# Redesigning a minibinder, one step at a time

Our target is a bacterial methyltransferase type 12 domain-containing protein.

Target sequence: MKSSLELKEMYGKKYVDNYENHSPIRLERLVSYFSLNNTHVAVDFACGNGMLMEYVAPQVKEYIGVDFSEFFIDSANNRKNRLGIANAKFVHSEIENFCQTHKKIFDVGFAMDFSGHVYDKEWVKILNNIRASLKVNGKLYLHRRLVFGLTNLGYYRITIH

Starting binder: MTELEEIARDAKLIAEAFLANGDDPVSVTLPLEIDDEVLEELKEEVAAVTDLDFDVRYDEETQEVIFRFDKRRLR

Every structure and outcome we discuss is a computed prediction, with no experimental measurement behind it.

## Step 1: p.Phe18Asp

We begin in the binder's first helix with p.Phe18Asp, where phenylalanine rests against the target's Arg131, Leu140, Ile158 and Ile160. This substitution strongly disfavors predicted binding, so the starting design remains the running best. The variant cannot be placed confidently on the target, probably because a small, charged side chain suits this largely hydrophobic patch poorly.

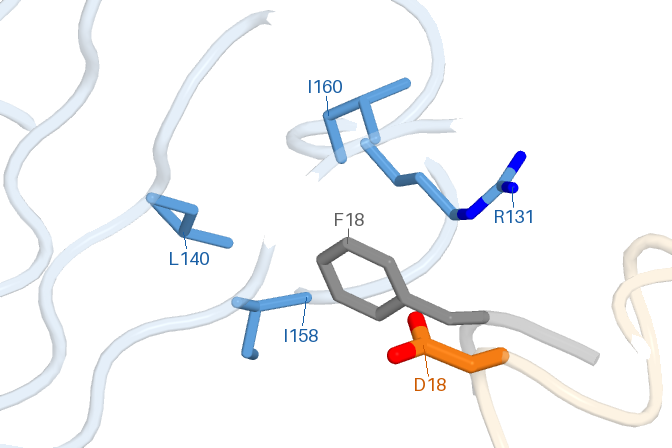
Here is p.Phe18Asp, old side chain gray and new orange, with target Arg131, Leu140, Ile158 and Ile160 in blue. These views use one predicted model apiece and draw its polar contacts as dashes; the text goes by what most predictions agree on, which may be fewer bonds.

## Step 2: p.Ser27Phe

Now take p.Ser27Phe, in the binder's first strand, where serine shares a backbone hydrogen bond with target Thr159. The predicted hold is tighter, and we keep it. That bond survives, and the ring lies against target Ile160 and His161. Added nonpolar surface may help, although binder Pro25 loses its backbone bond to His161.

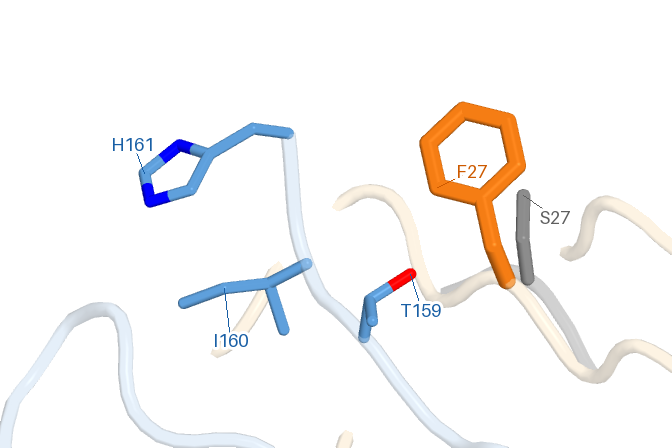
We see p.Ser27Phe beside target Thr159, Ile160 and His161.

## Step 3: p.Val26Asn

Next door, p.Val26Asn replaces a valine that only grazes target Ile158 and Thr159. In the prediction, this binder underperforms the running best, so valine stays. Asparagine finds no lasting contact. Valine favors strands, so its job may be to hold this one in shape.

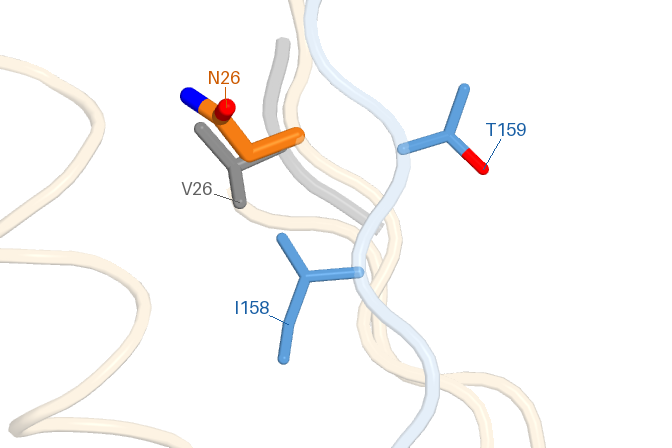
This is p.Val26Asn with target Ile158 and Thr159.

## Step 4: p.Phe27Leu

With p.Phe27Leu, we exchange the ring that touches target Ile160 and His161. The computed result is parity with the running best, which keeps phenylalanine. Leucine retains only the backbone bond to target Thr159, so those particular ring contacts appear dispensable.

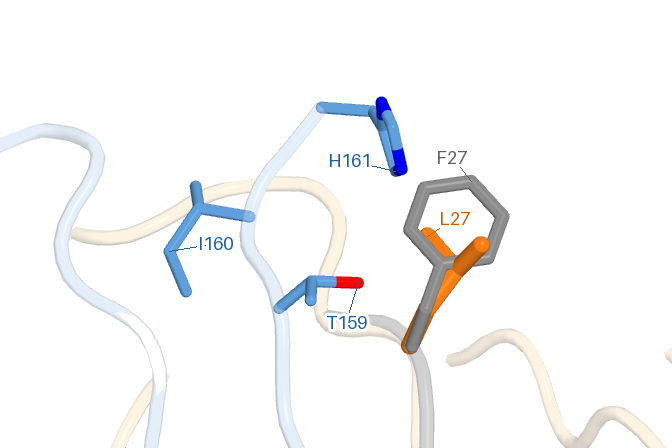
Target Thr159, Ile160 and His161 accompany p.Phe27Leu.

## Step 5: p.Asp10Asn

Back in the first helix, p.Asp10Asn alters an aspartate that forms a salt bridge with target Arg144 and a hydrogen bond with Tyr156. What follows is enhanced predicted binding, and we carry it forward. Asparagine hydrogen-bonds to both partners and also touches target Trp123. A neutral amide may be easier to bury beside these aromatic rings.

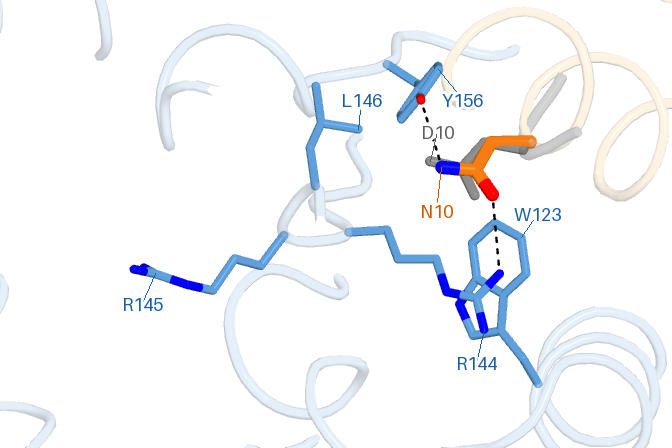
Here is p.Asp10Asn among target Trp123, Arg144 and Tyr156.

## Step 6: p.Leu13Met

One turn along, p.Leu13Met changes a leucine nestled against target Asp120, Trp123 and Val124. The substitution disfavors modelled binding, and we drop it. Methionine touches the same residues, so the contacts do not explain the loss.

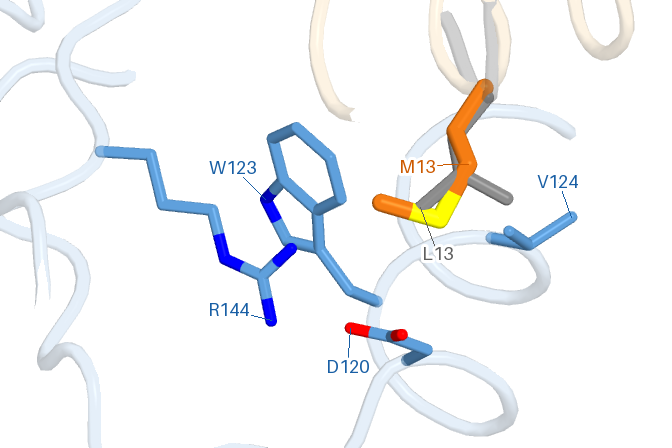
We see p.Leu13Met with target Asp120, Trp123 and Val124.

## Step 7: p.Asp24His

Consider p.Asp24His, at a binder loop position without a stable target partner. The predicted hold is neither tighter nor looser, so aspartate stays. Histidine reaches target Ile160 and His161, but binder Asp23 loses its salt bridge to target Arg131. Perhaps the gains and losses cancel.

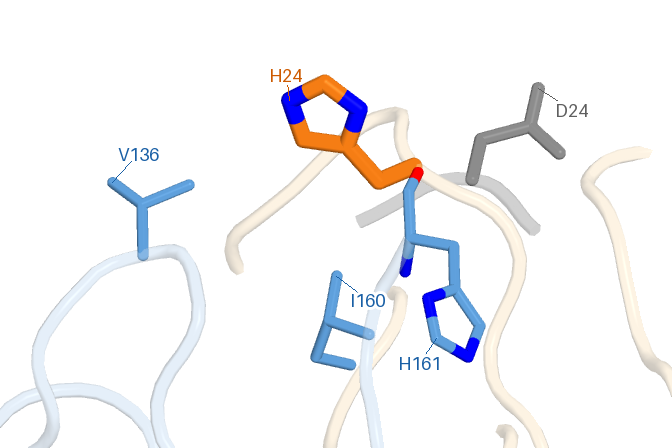
This is p.Asp24His near target Val136, Ile160 and His161.

## Step 8: p.Glu6Met and p.Pro31Val

Here p.Glu6Met and p.Pro31Val arrive together. The first-helix glutamate touches target Leu146 and hydrogen-bonds to the backbone of Val147 and Phe148; the first-strand proline touches target Tyr33. This binder is predicted to fall far below the running best, and we keep neither. Valine gains a backbone bond to target Tyr155, while methionine meets target Leu146 and Leu153 without glutamate's hydrogen bonds. Losing those could be costly, but we cannot separate the substitutions.

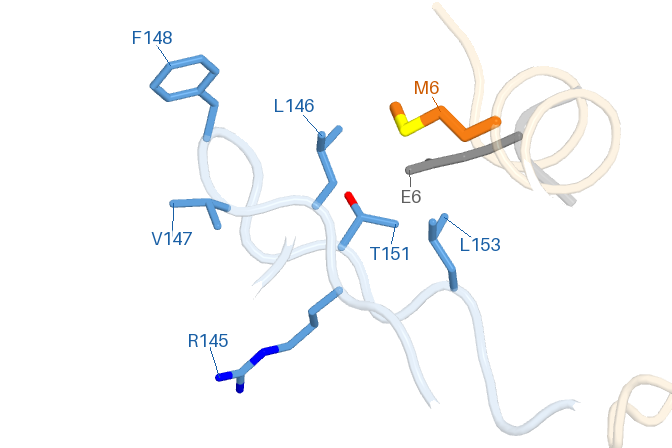
Here is p.Glu6Met with target Leu146, Val147, Phe148 and Leu153.

## Step 9: p.Glu3Val and p.Phe27Ser

In the first helix, p.Glu3Val replaces a glutamate touching target Gly149 and Leu153, while p.Phe27Ser removes the strand's ring from target Thr159, Ile160 and His161. The result is a predicted gain over the running best, and both go forward. Valine merely brushes target Leu146 and Leu150. Serine keeps the backbone pairing and hydrogen-bonds to target His161, while the helix backbone gains bonds to target Asn128 and Arg131. Remember that serine loses to phenylalanine in step 2, so context may matter, and neither substitution earns the credit alone.

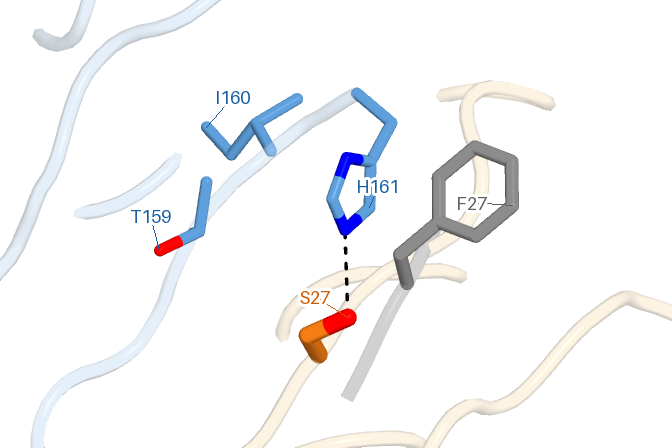
We see p.Phe27Ser beside target Thr159, Ile160 and His161.

## Step 10: p.Glu64Met

In the third strand, p.Glu64Met replaces a glutamate that hydrogen-bonds to target Tyr33 and forms a salt bridge with Arg157. Predicted binding is impaired, so glutamate stays. Methionine simply leans on Tyr33, which suggests that the polar interactions matter.

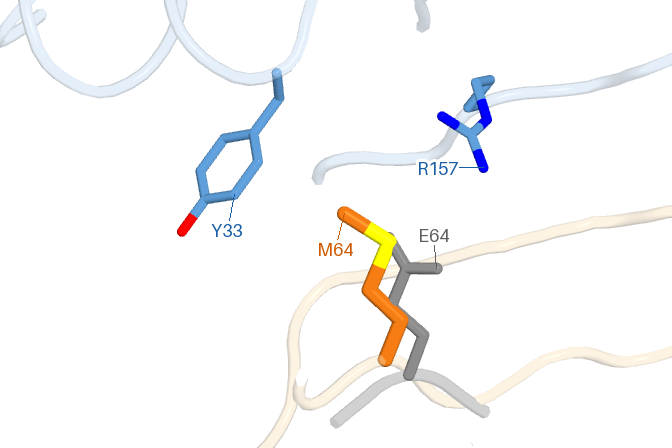
Target Tyr33 and Arg157 accompany p.Glu64Met.

## Step 11: p.Phe18Leu and p.Gly22Asp

Now p.Phe18Leu shrinks the helix residue lying against target Arg131, Leu134, Leu140, Ile158 and Ile160, and p.Gly22Asp replaces a loop glycine that hardly reaches Arg131. Together they disfavor predicted binding, and we set the pair aside. Aspartate forms salt bridges with target Lys104 and Arg131, but leucine retains only Arg131 and Ile158. Lost hydrophobic contact is a plausible cause, though this step alone cannot tell us.

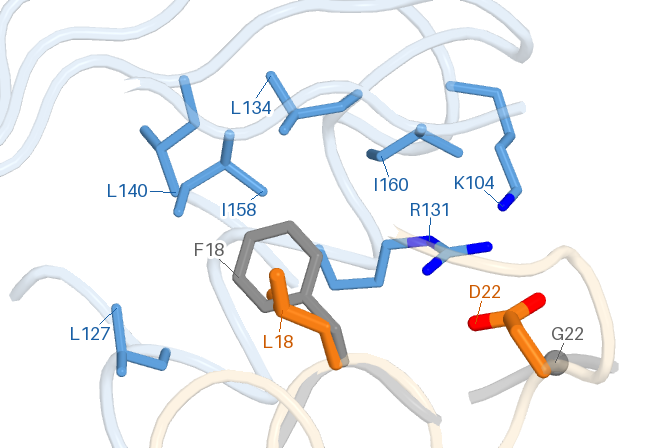
Here are p.Phe18Leu and p.Gly22Asp with target Lys104, Arg131, Leu134, Leu140, Ile158 and Ile160.

## Step 12: p.Ala17Glu and p.Arg68Ser

Next, p.Ala17Glu changes a first-helix alanine against target Val124 and Leu127, and p.Arg68Ser changes a third-strand arginine against target His161. The modelled hold is much looser, so both are dropped. Glutamate touches target Val124 and Asn128 but loses Leu127 and a backbone hydrogen bond to Asn128; serine has no steady partner. A bulky charge may fit badly where alanine sits, but either substitution could be responsible.

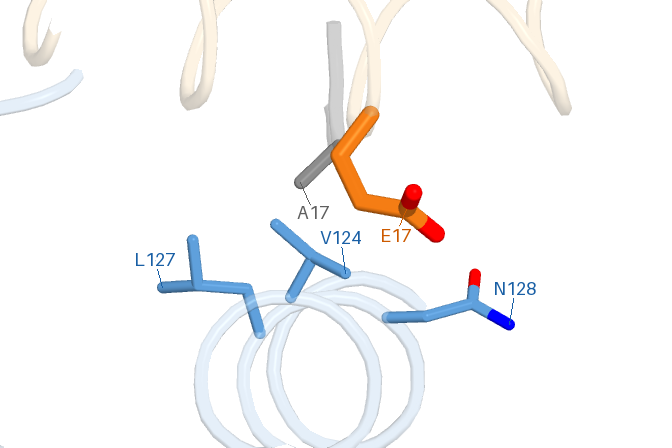
This is p.Ala17Glu with target Val124, Leu127 and Asn128.

## Step 13: p.Arg9Met and p.Glu41Asn

We pair p.Arg9Met, in the first helix, with p.Glu41Asn, in the second. Arginine forms a salt bridge with target Asp120 but lies near the positive Arg144; glutamate has no regular target contact. The variant is predicted to perform like the running best, and neither substitution is kept. Neither new residue engages the target steadily. Losing an attraction and a repulsion together may balance out.

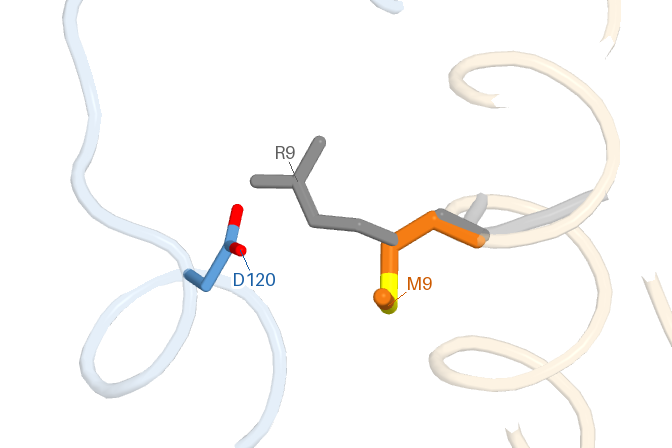
We see p.Arg9Met with target Asp120.

## Step 14: p.Ser27Asp

We return to the first strand for p.Ser27Asp, where serine hydrogen-bonds to target His161 and pairs with the Thr159 backbone. The computed result is a large loss relative to the running best, so serine stays. Aspartate keeps the pairing but loses His161, and the helix backbone loses its bonds to target Asn128 and Arg131. A charged residue poorly suited to strands may shift how the binder sits.

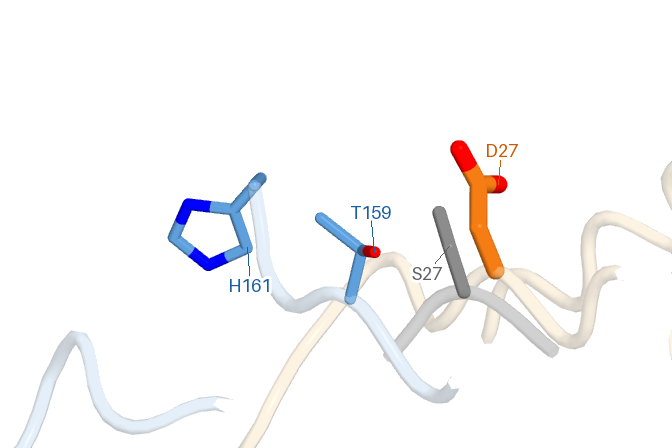
Target Thr159 and His161 accompany p.Ser27Asp.

## Step 15: p.Gly22Asp

Now p.Gly22Asp comes alone, at the loop glycine that skims target Arg131. What follows is enhanced predicted binding, and we adopt it. Aspartate bridges to target Lys104 and Arg131, so complementary charge is the likely reason. This design differs from the step 11 variant only at position 18, which points to leucine as the liability there.

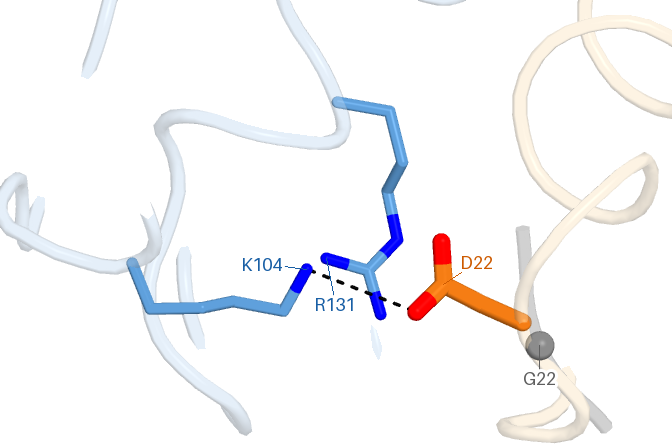
Here is p.Gly22Asp beside target Lys104 and Arg131.

## Step 16: p.Leu13Phe

With p.Leu13Phe, we revisit the helix leucine against target Asp120, Trp123 and Val124. This substitution disfavors computed binding, so leucine stays. The ring trades Asp120 for target Leu127, and binder Asn10 loses contact with target Trp123. Since methionine also falls short, the site seems to prefer leucine's shape.

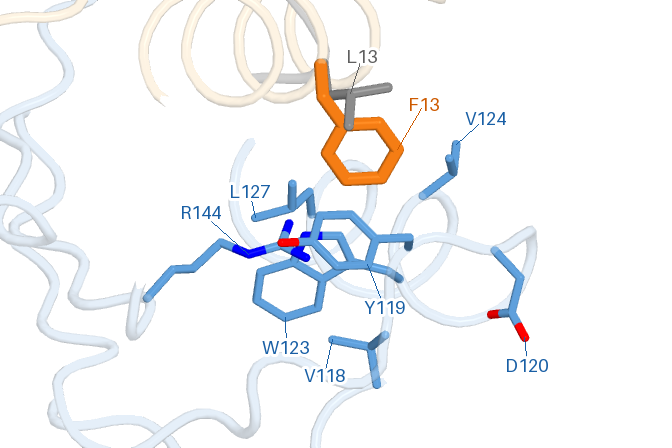
This is p.Leu13Phe among target Asp120, Trp123, Val124 and Leu127.

## Step 17: p.Pro31Lys and p.Asp35Glu

Here p.Pro31Lys replaces a strand proline in glancing contact with target Tyr33 and Tyr155, and p.Asp35Glu lengthens a loop aspartate touching target Met1. The predicted hold is essentially unchanged, and we keep neither. Lysine remains just as peripheral and glutamate loses Met1, suggesting that these side chains contribute little.

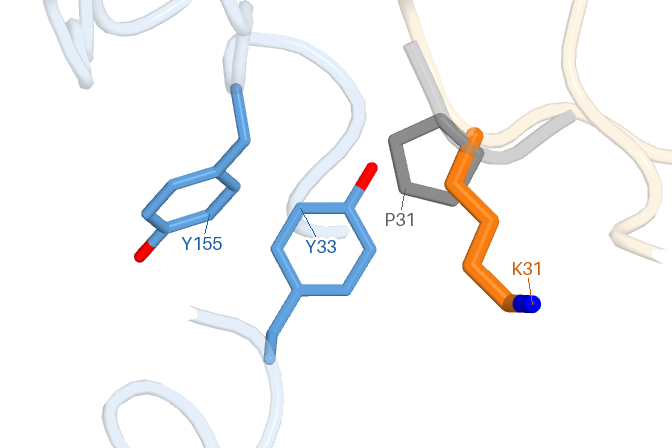
We see p.Pro31Lys near target Tyr33 and Tyr155.

## Step 18: p.Asp35Tyr

Take p.Asp35Tyr, at that same loop contact with target Met1. In the prediction, this binder performs like the running best, so aspartate stays. Tyrosine finds no lasting partner, and again the Met1 contact looks expendable.

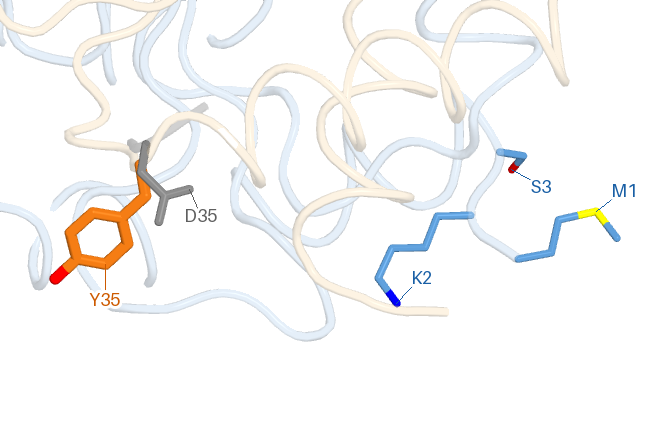
Here is p.Asp35Tyr with target Met1, Lys2 and Ser3.

## What this target wants

Our overall best carries p.Glu3Val, p.Asp10Asn and p.Gly22Asp, with position 27 back at serine. Its interface is confidently modelled, and its predicted binding is far better than the starting design's.

Final binder: MTVLEEIARNAKLIAEAFLANDDDPVSVTLPLEIDDEVLEELKEEVAAVTDLDFDVRYDEETQEVIFRFDKRRLR

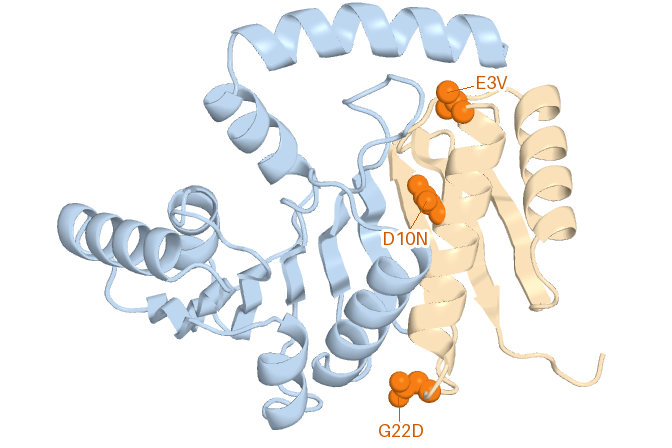
The whole final complex shows the target in pale blue, the binder in pale orange, and side chains that differ from the start as orange spheres.

So what do the predictions favor? On the binder's first helix, they favor aromatic Phe18 over the target's hydrophobic patch, leucine at 13, and neutral Asn10 bonding to target Arg144 and Tyr156. Small Ala17 and hydrogen-bonding Glu6 also look worth keeping in the binder, though that evidence comes from paired substitutions.

Along the binder's first strand, they favor backbone pairing with target Arg157 and Thr159, valine at 26, and an uncharged residue at 27. They also favor acids facing the target's positive charges: binder Asp22 at target Lys104 and Arg131, and binder Glu64 at target Arg157. Binder position 35 appears tolerant.

And what should a binder avoid? The predictions argue against shrinking or charging Phe18, putting methionine or phenylalanine at 13, asparagine at 26 or aspartate at 27, and giving up the polar contacts of Glu64.